Student: The target is an HTH merR-type domain-containing protein, possibly just one domain of it.

Its sequence is: MQAITIGEASRRTGWSPRMLRYLEQTGLVAPRRTNASYRRYGIRELNQLSALGELRRRFGVELSELTFALRLRRDPELRAAVETWLEGTSVPASDDVSPAWFEWEQRKHERLLAARDAA

The starting minibinder, 70 residues long, is: MILTPAMLIVIAAVYVIYADDDGDEDDPDIRRFMRKLMRAARRRVYASRSPELIEAFDEVYRAYRRRYLR

Backbone model:
């Protein structure tokens, strides 16, 4: 059986081997498994990793920002919180931005980080 | 973390990249989220007047249409 090694996946996608292991350990990407001892990266998974790498380079996002985006796919409560945030900031009052809005943003950010750690 | 226009594009792009995983493109909750996200991203990205962000958003929007609005 042929397996795409982490080194080959790294060369094809531009992710370092260390970063690939991190993404798998955190559950943010899940290459298909055929054996417990092999990471199997098919064409689909390699294309997904390459696209993620392009996003990171193109926008200069931190790893924490990328992991937030990946977690949104799996976490309906986090997704609902983001939907609320998007609607709450789309029609700001004509008054000064209130301190409560800044506190809400800070508390939401801290909650999102805590949810990541709980996973 | 602050959801900047660039970050909104990144989130949308991740959903497009993984659209056919686990049936996401057919999930009504995810489809609703994507519609709201793309609307908010379009508004903020075009307000930024950044050609790079606008080009990136337009690219993601075309892929979004193929995957989620078919």
């Amino acid at each position: 059986m042929q397996a795409i090694t982490i080194g080959e996946a790294s060369r094809r996608t531009g992710w370092s081997p260390r970063m690939l292991r991190y993404l798998e350990q955190t559950g943010l990407v899940a290459p298909r498994r055929t054996n417990a001892s092999y990471r199997r990266y098919g064409i689909r998974e390699l294309n997904q990793l390459s696209a993620l790498g392009e996003l990171r380079r193109r926008f200069g996002v931190e790893l924490s920002e990328l992991t937030f985006a990946l977690r949104l796919r799996r976490d309906p409560e986090l997704r609902a919180a983001v939907e609320t945030w998007l609607e709450g900031t789309s029609v700001p009052a004509s008054d000064d931005v209130s301190p409560a809005w800044f506190e809400w943003e800070q508390r939401k950010h801290e909650r999102l980080l805590a949810a990541r750690d709980a996973a | 973390m602050i959801l900047t226009p660039a970050m909104l594009i990144v989130i949308a792009a991740v959903y497009v990249i993984y659209a056919d995983d686990d049936g996401d493109e057919d999930d009504p909750d995810i489809r609703r989220f994507m519609r709201k996200l793309m609307r908010a991203a379009r508004r903020r990205v075009y307000a930024s007047r950044s050609p790079e962000l606008i080009e990136a958003f337009d690219e993601v929007y075309r892929a979004y249409r193929r995957r989620y609005l078919r």

Where is the site?

Tutor: It is a mostly helical surface, where the target's nonpolar L55, F59, A69, L72 and L86 are accompanied by polar R44, Q48, R73 and E83. The binder lays helix 1 across it, supported by helices 2 and 3. All structures and outcomes here come from computation rather than experiment.

Student: What does V10T do in the binder's helix 1?

Tutor: The variant ranks about level with the start, so V10 stays. Valine lies against target L55 and F59, whereas the more polar threonine meets target V61 in a shifted pose. New packing elsewhere, on target F68 and L86, may compensate.

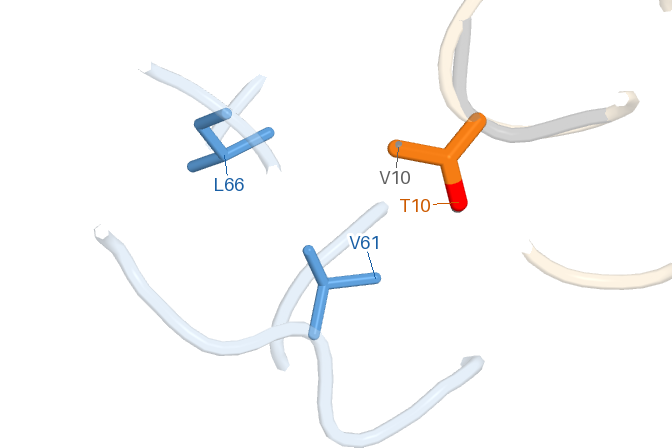
V10T near target V61 and L66, with the old side chain gray, the new one orange and target residues blue. In every panel, a dashed line is a polar contact in that particular model; some don't hold up in repeat predictions, and the text doesn't count them.

Student: And A56G, in helix 3?

Tutor: The ranking hardly moves, and the edit is dropped. Alanine rests on target F59, while glycine only grazes target R58 and F59, so that methyl group seems to contribute little.

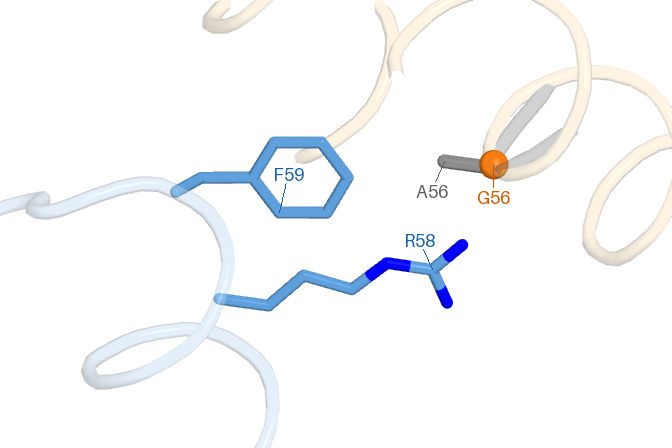
A56G beside target R58 and F59.

Student: How does D21E fare?

Tutor: It ranks better and becomes the running best. Both acids, in helix 1, form a salt bridge with target R44 and a hydrogen bond to target Q48. Glutamate's extra reach may let its neighbours settle: binder D22 gains a salt bridge to target R73, and binder A40 meets target L86.

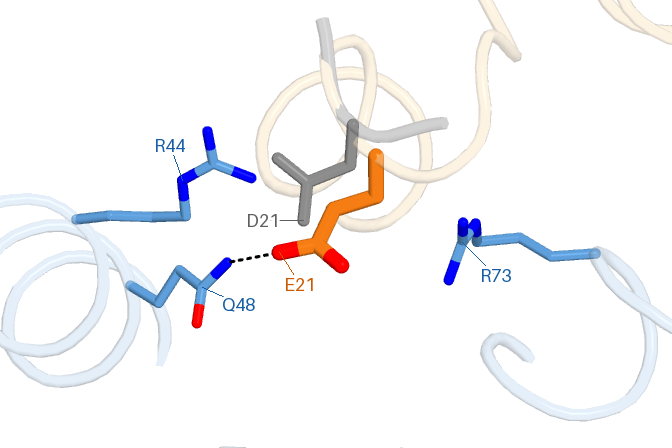
D21E with target R44, Q48 and R73.

Student: What about R44N, at the binder's own R44?

Tutor: It ranks about the same and is not kept. This helix 2 arginine touches target W85 and P92 and hydrogen-bonds to target T89. Asparagine meets target W101 instead, apparently an even trade.

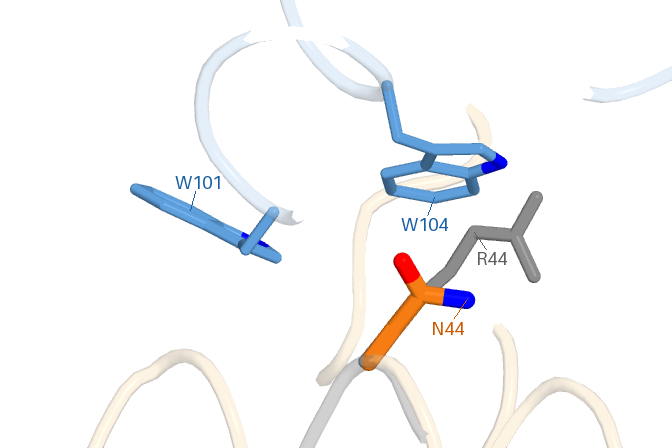
Binder R44N near target W101 and W104.

Student: And V10I+R43V?

Tutor: The pair ties with the running best, which stands. The pose shifts, but isoleucine covers target F59 and V61 just as V10 now does. In helix 2, binder position 43 merely brushes the target with either side chain.

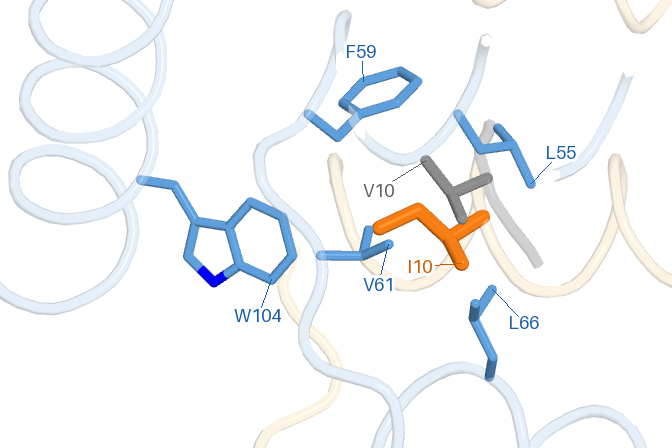
V10I among target L55, F59, V61 and L66.

Student: What happens with Y15F, in helix 1?

Tutor: This variant ranks better and is carried forward. Tyrosine hydrogen-bonds to the backbone of target L72 and R73. Phenylalanine gives that up, but still lies against both and also reaches target R79. A nonpolar group may suit this spot better than a hydroxyl, which costs energy to take out of water.

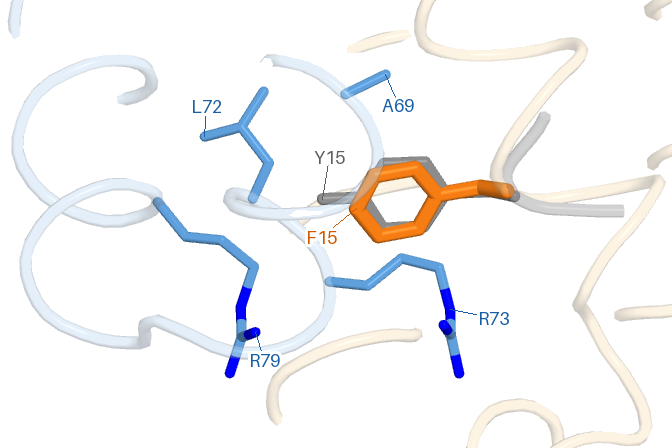
Y15F with target A69, L72, R73 and R79.

Student: What about I30E, in helix 2?

Tutor: Its rank is essentially unchanged, so I30 remains. Packing against target R79 gives way to a salt bridge with target R73. However, the pose moves and binder E21 and D24 lose their salt bridges, perhaps cancelling the gain.

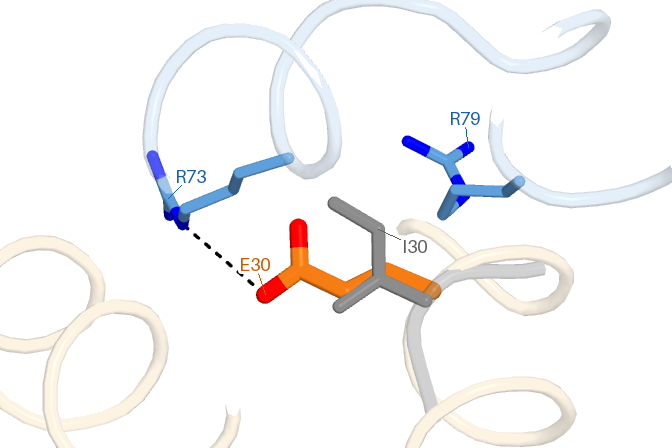
I30E near target R73 and R79.

Student: How does P5L+M7Y do?

Tutor: It ranks worse and is discarded. In helix 1, position 5 has no lasting target contact either way. M7 leans on target E65; tyrosine adds a hydrogen bond to that residue's backbone and touches target F68, which binder I11 loses. Crowding by the ring or removal of the proline could be responsible.

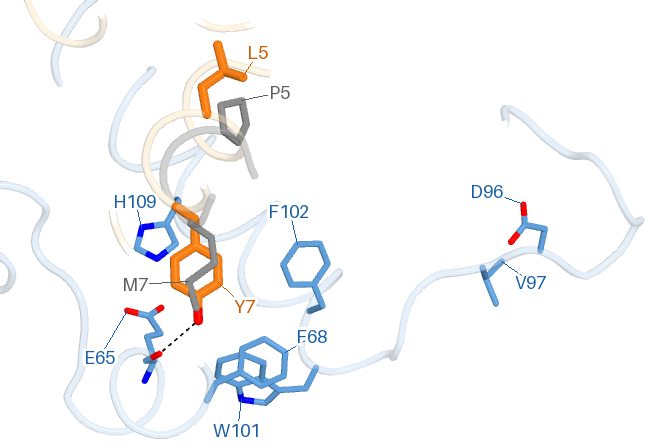
P5L+M7Y with target residues including E65, F68 and W101.

Student: And L53Y, in helix 3?

Tutor: It ranks alongside the running best without replacing it. L53 has no stable contact in the current design, and tyrosine reaches target F59, but that added packing brings no evident benefit.

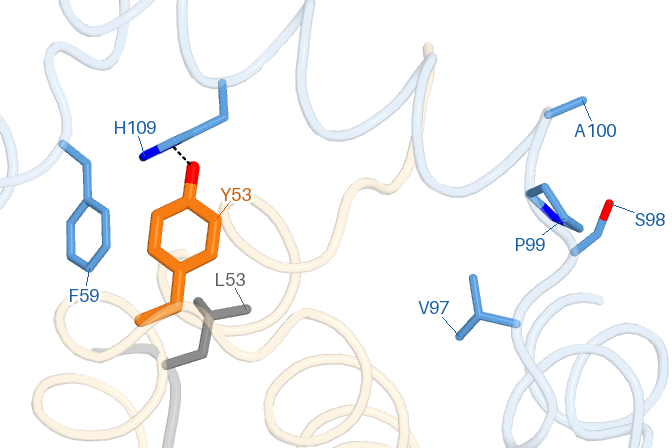
L53Y with target residues including F59, V97 and P99.

Student: What does Y18L do?

Tutor: It ranks far worse, so Y18 stays in helix 1. Both side chains touch target Q48 and R73, but leucine cannot make tyrosine's hydrogen bond to the backbone of target L28. Binder E21 also loses its bond to target Q48. These losses seem to outweigh a new backbone hydrogen bond to target R73.

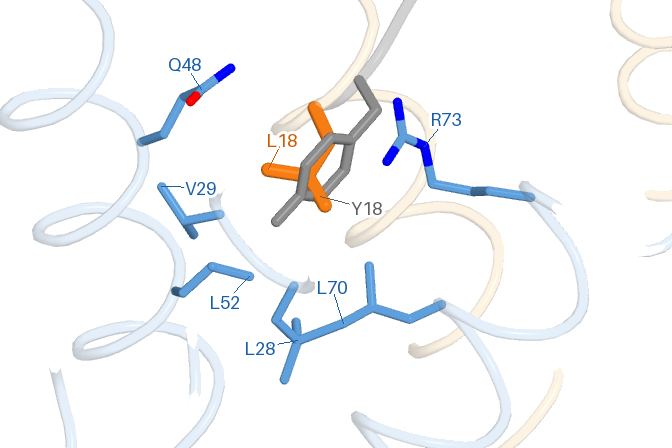
Y18L among target L28, Q48, L52, L70 and R73.

Student: And T4I, in the opening loop?

Tutor: There is no real change in rank, and T4 remains. Threonine skims target W101, while isoleucine settles on target W85. Binder L3 loses W85 and binder M1 loses target F68, so the packing looks merely redistributed.

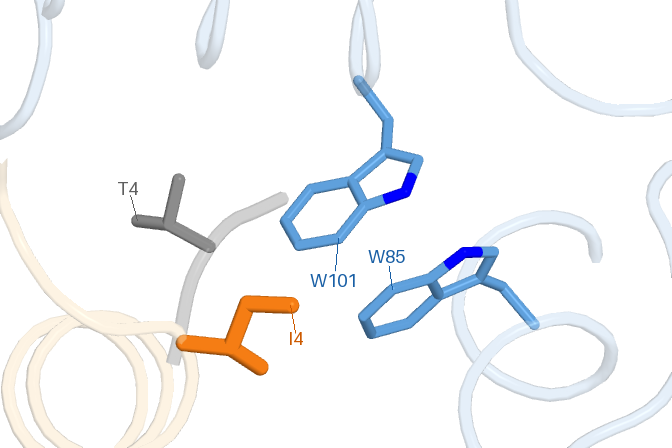
T4I near target W85 and W101.

Student: What about I11E, in helix 1?

Tutor: It comes out about even and is not adopted. Isoleucine contacts target F68 and L72; glutamate contacts target F68 and A69 and hydrogen-bonds to the latter's backbone. An acid among nonpolar residues is usually costly, and the contacts do not fully explain this tolerance.

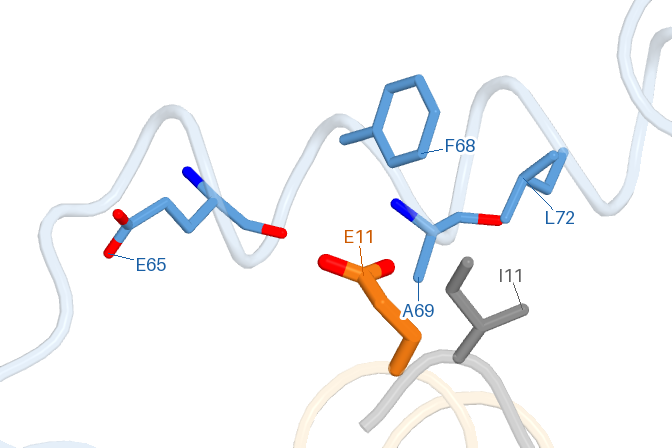
I11E with target E65, F68, A69 and L72.

Student: How does F15L compare?

Tutor: It ranks similarly, leaving F15 in place. In a shifted pose, leucine keeps target R73 but loses target L72 and R79, while binder F33 picks up L72. An aromatic ring therefore seems optional here.

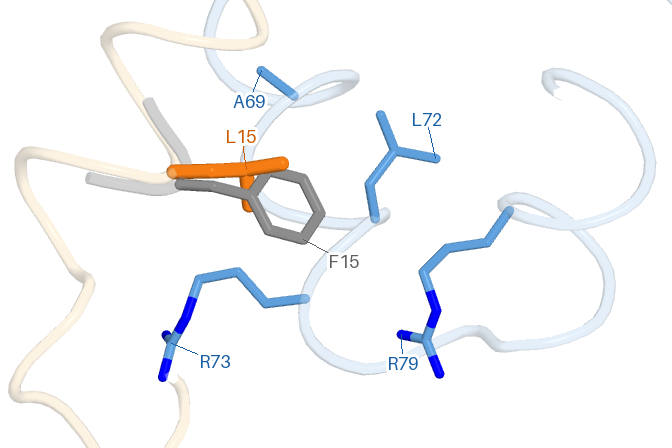
F15L beside target A69, L72, R73 and R79.

Student: And Y18W?

Tutor: That ranks worse and is set aside. Tryptophan adds packing on target L52 and L70, but the pose moves and the hydrogen bond to target L28 disappears. As leucine loses it too, tyrosine's hydroxyl probably matters, with a large ring perhaps offering partial compensation.

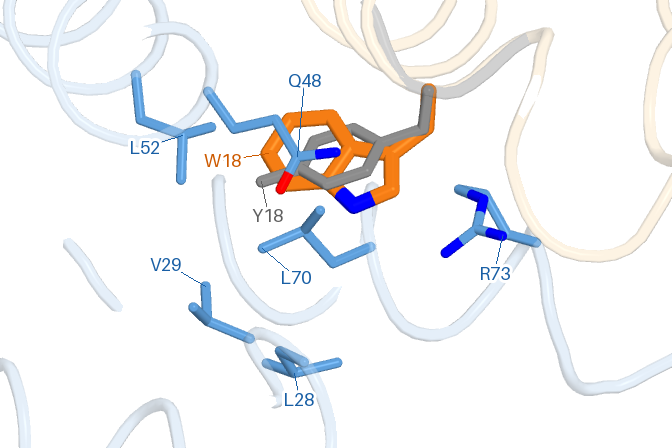
Y18W among target L28, Q48, L52, L70 and R73.

Student: What does I30V do?

Tutor: The ranking holds steady, as does the running best. The shorter valine almost loses isoleucine's contact with target R79, suggesting that it matters little.

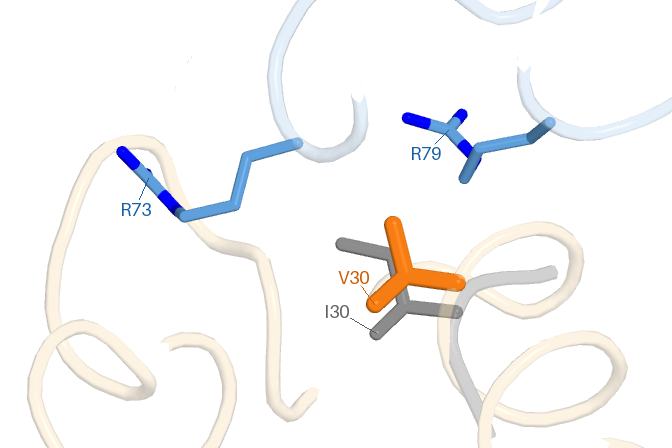
I30V near target R73 and R79.

Student: What about M7W+E21D?

Tutor: Together they rank worse, and neither is kept. Tryptophan retains target E65 and adds target F68, which binder I11 again loses. Aspartate preserves the bonds to target R44 and Q48 but reverses an earlier gain, so the tryptophan cannot be singled out.

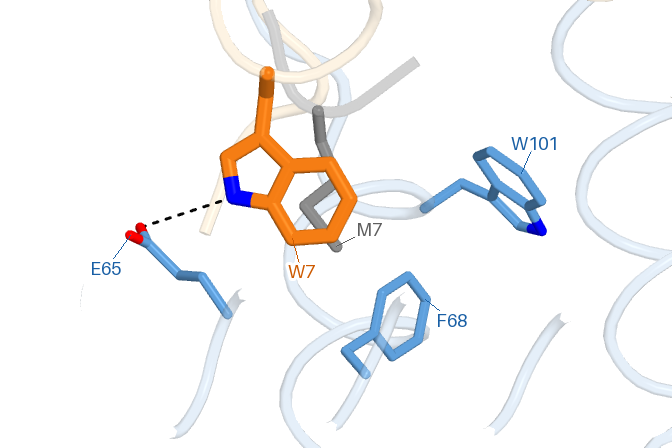
M7W with target E65, F68 and W101.

Student: And I17S+E21W, both in helix 1?

Tutor: The variant ranks worse and is dropped. I17 packs against target Q48 and A51, whereas serine only hydrogen-bonds to Q48. Tryptophan lies on target R44 and Q48 without glutamate's salt bridge or hydrogen bond, and the pose changes. Either loss could account for the result.

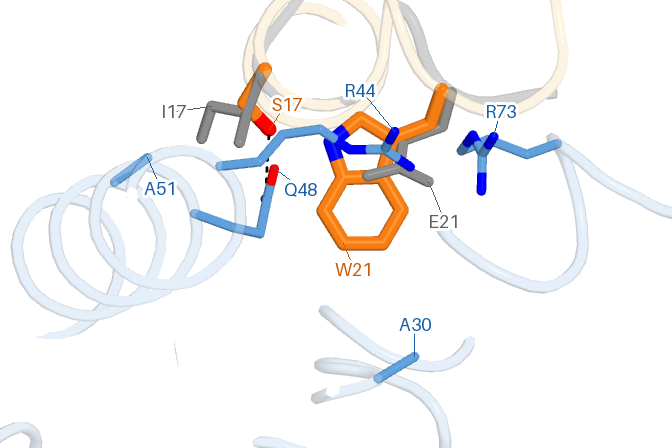
I17S+E21W with target residues including R44, Q48 and A51.

Student: How does V16D+E25D fare?

Tutor: It ranks better, making it the running best. Neither position 16 in helix 1 nor 25 in the following loop holds a target contact before or after, so the effect is presumably indirect and cannot be assigned to either edit. Binder V14 gains target L70, binder F15 gains a backbone hydrogen bond to target R73, and binder D22 packs against that arginine. Other contacts lapse, including binder E21's salt bridge to target R44.

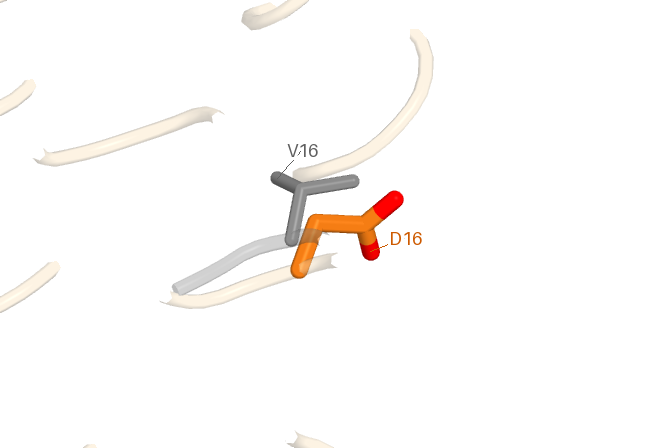
V16D, with no target residue close enough to be drawn.

Student: And E59R, in helix 3?

Tutor: It ranks no differently to speak of, so E59 stays. A salt bridge to target R58 is exchanged for one to target E54. The new arginine sits near R58's like charge, but binder E55 now pairs with R58, possibly offsetting the repulsion.

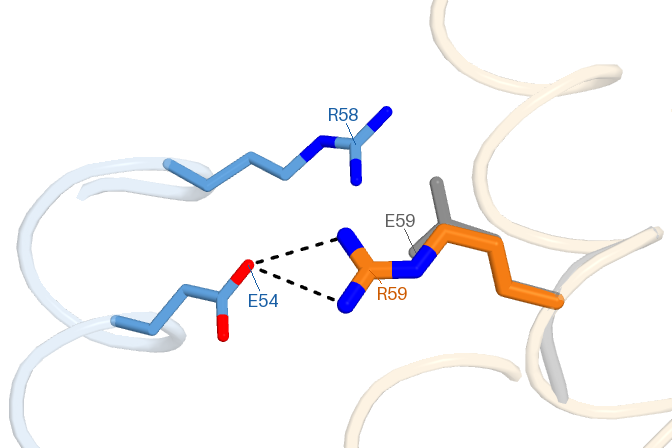
E59R near target E54 and R58.

Student: Which design is best overall?

Tutor: The one carrying Y15F+V16D+D21E+E25D. It ranks far better than the start, and its interface is predicted with confidence.

Its sequence is: MILTPAMLIVIAAVFDIYADEDGDDDDPDIRRFMRKLMRAARRRVYASRSPELIEAFDEVYRAYRRRYLR

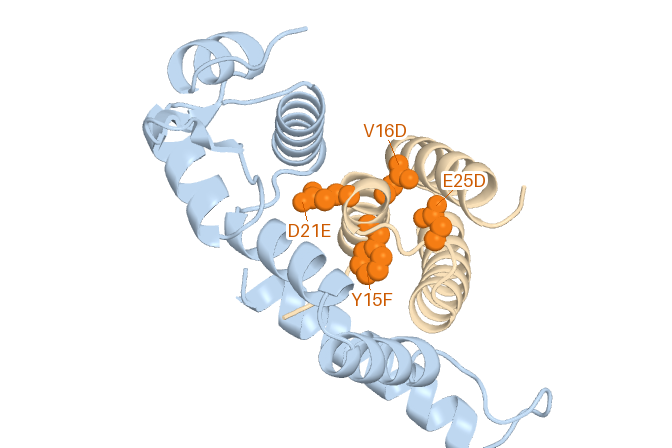
The final complex, with the target pale blue, the binder pale orange and side chains that differ from the start as orange spheres.

Student: So what does this target want from a binder?

Tutor: The predictions favor a largely nonpolar face on helix 1, with binder V10, A13, V14 and I17 against target F59, L55, A69 and A51 respectively. The clearest preference is tyrosine at binder position 18, hydrogen-bonded to the backbone of target L28. Position 15 does well with phenylalanine or leucine, and position 21 with glutamate reaching target Q48. Aspartates at 16 and 25 are favored as a pair.

In the model, binder D22 and D24 pair with target R73, binder R32 and K36 pair with target E83, and binder F33 covers target L72 and V82, though no edit tests these positions.

The predictions argue against replacing binder Y18 with leucine or tryptophan, or giving up I17 and E21 together. Large rings at position 7 are suspect, although they appear only alongside other edits. Extra packing at 4 or 53, or new salt bridges at 30 or 59, bring no predicted gain.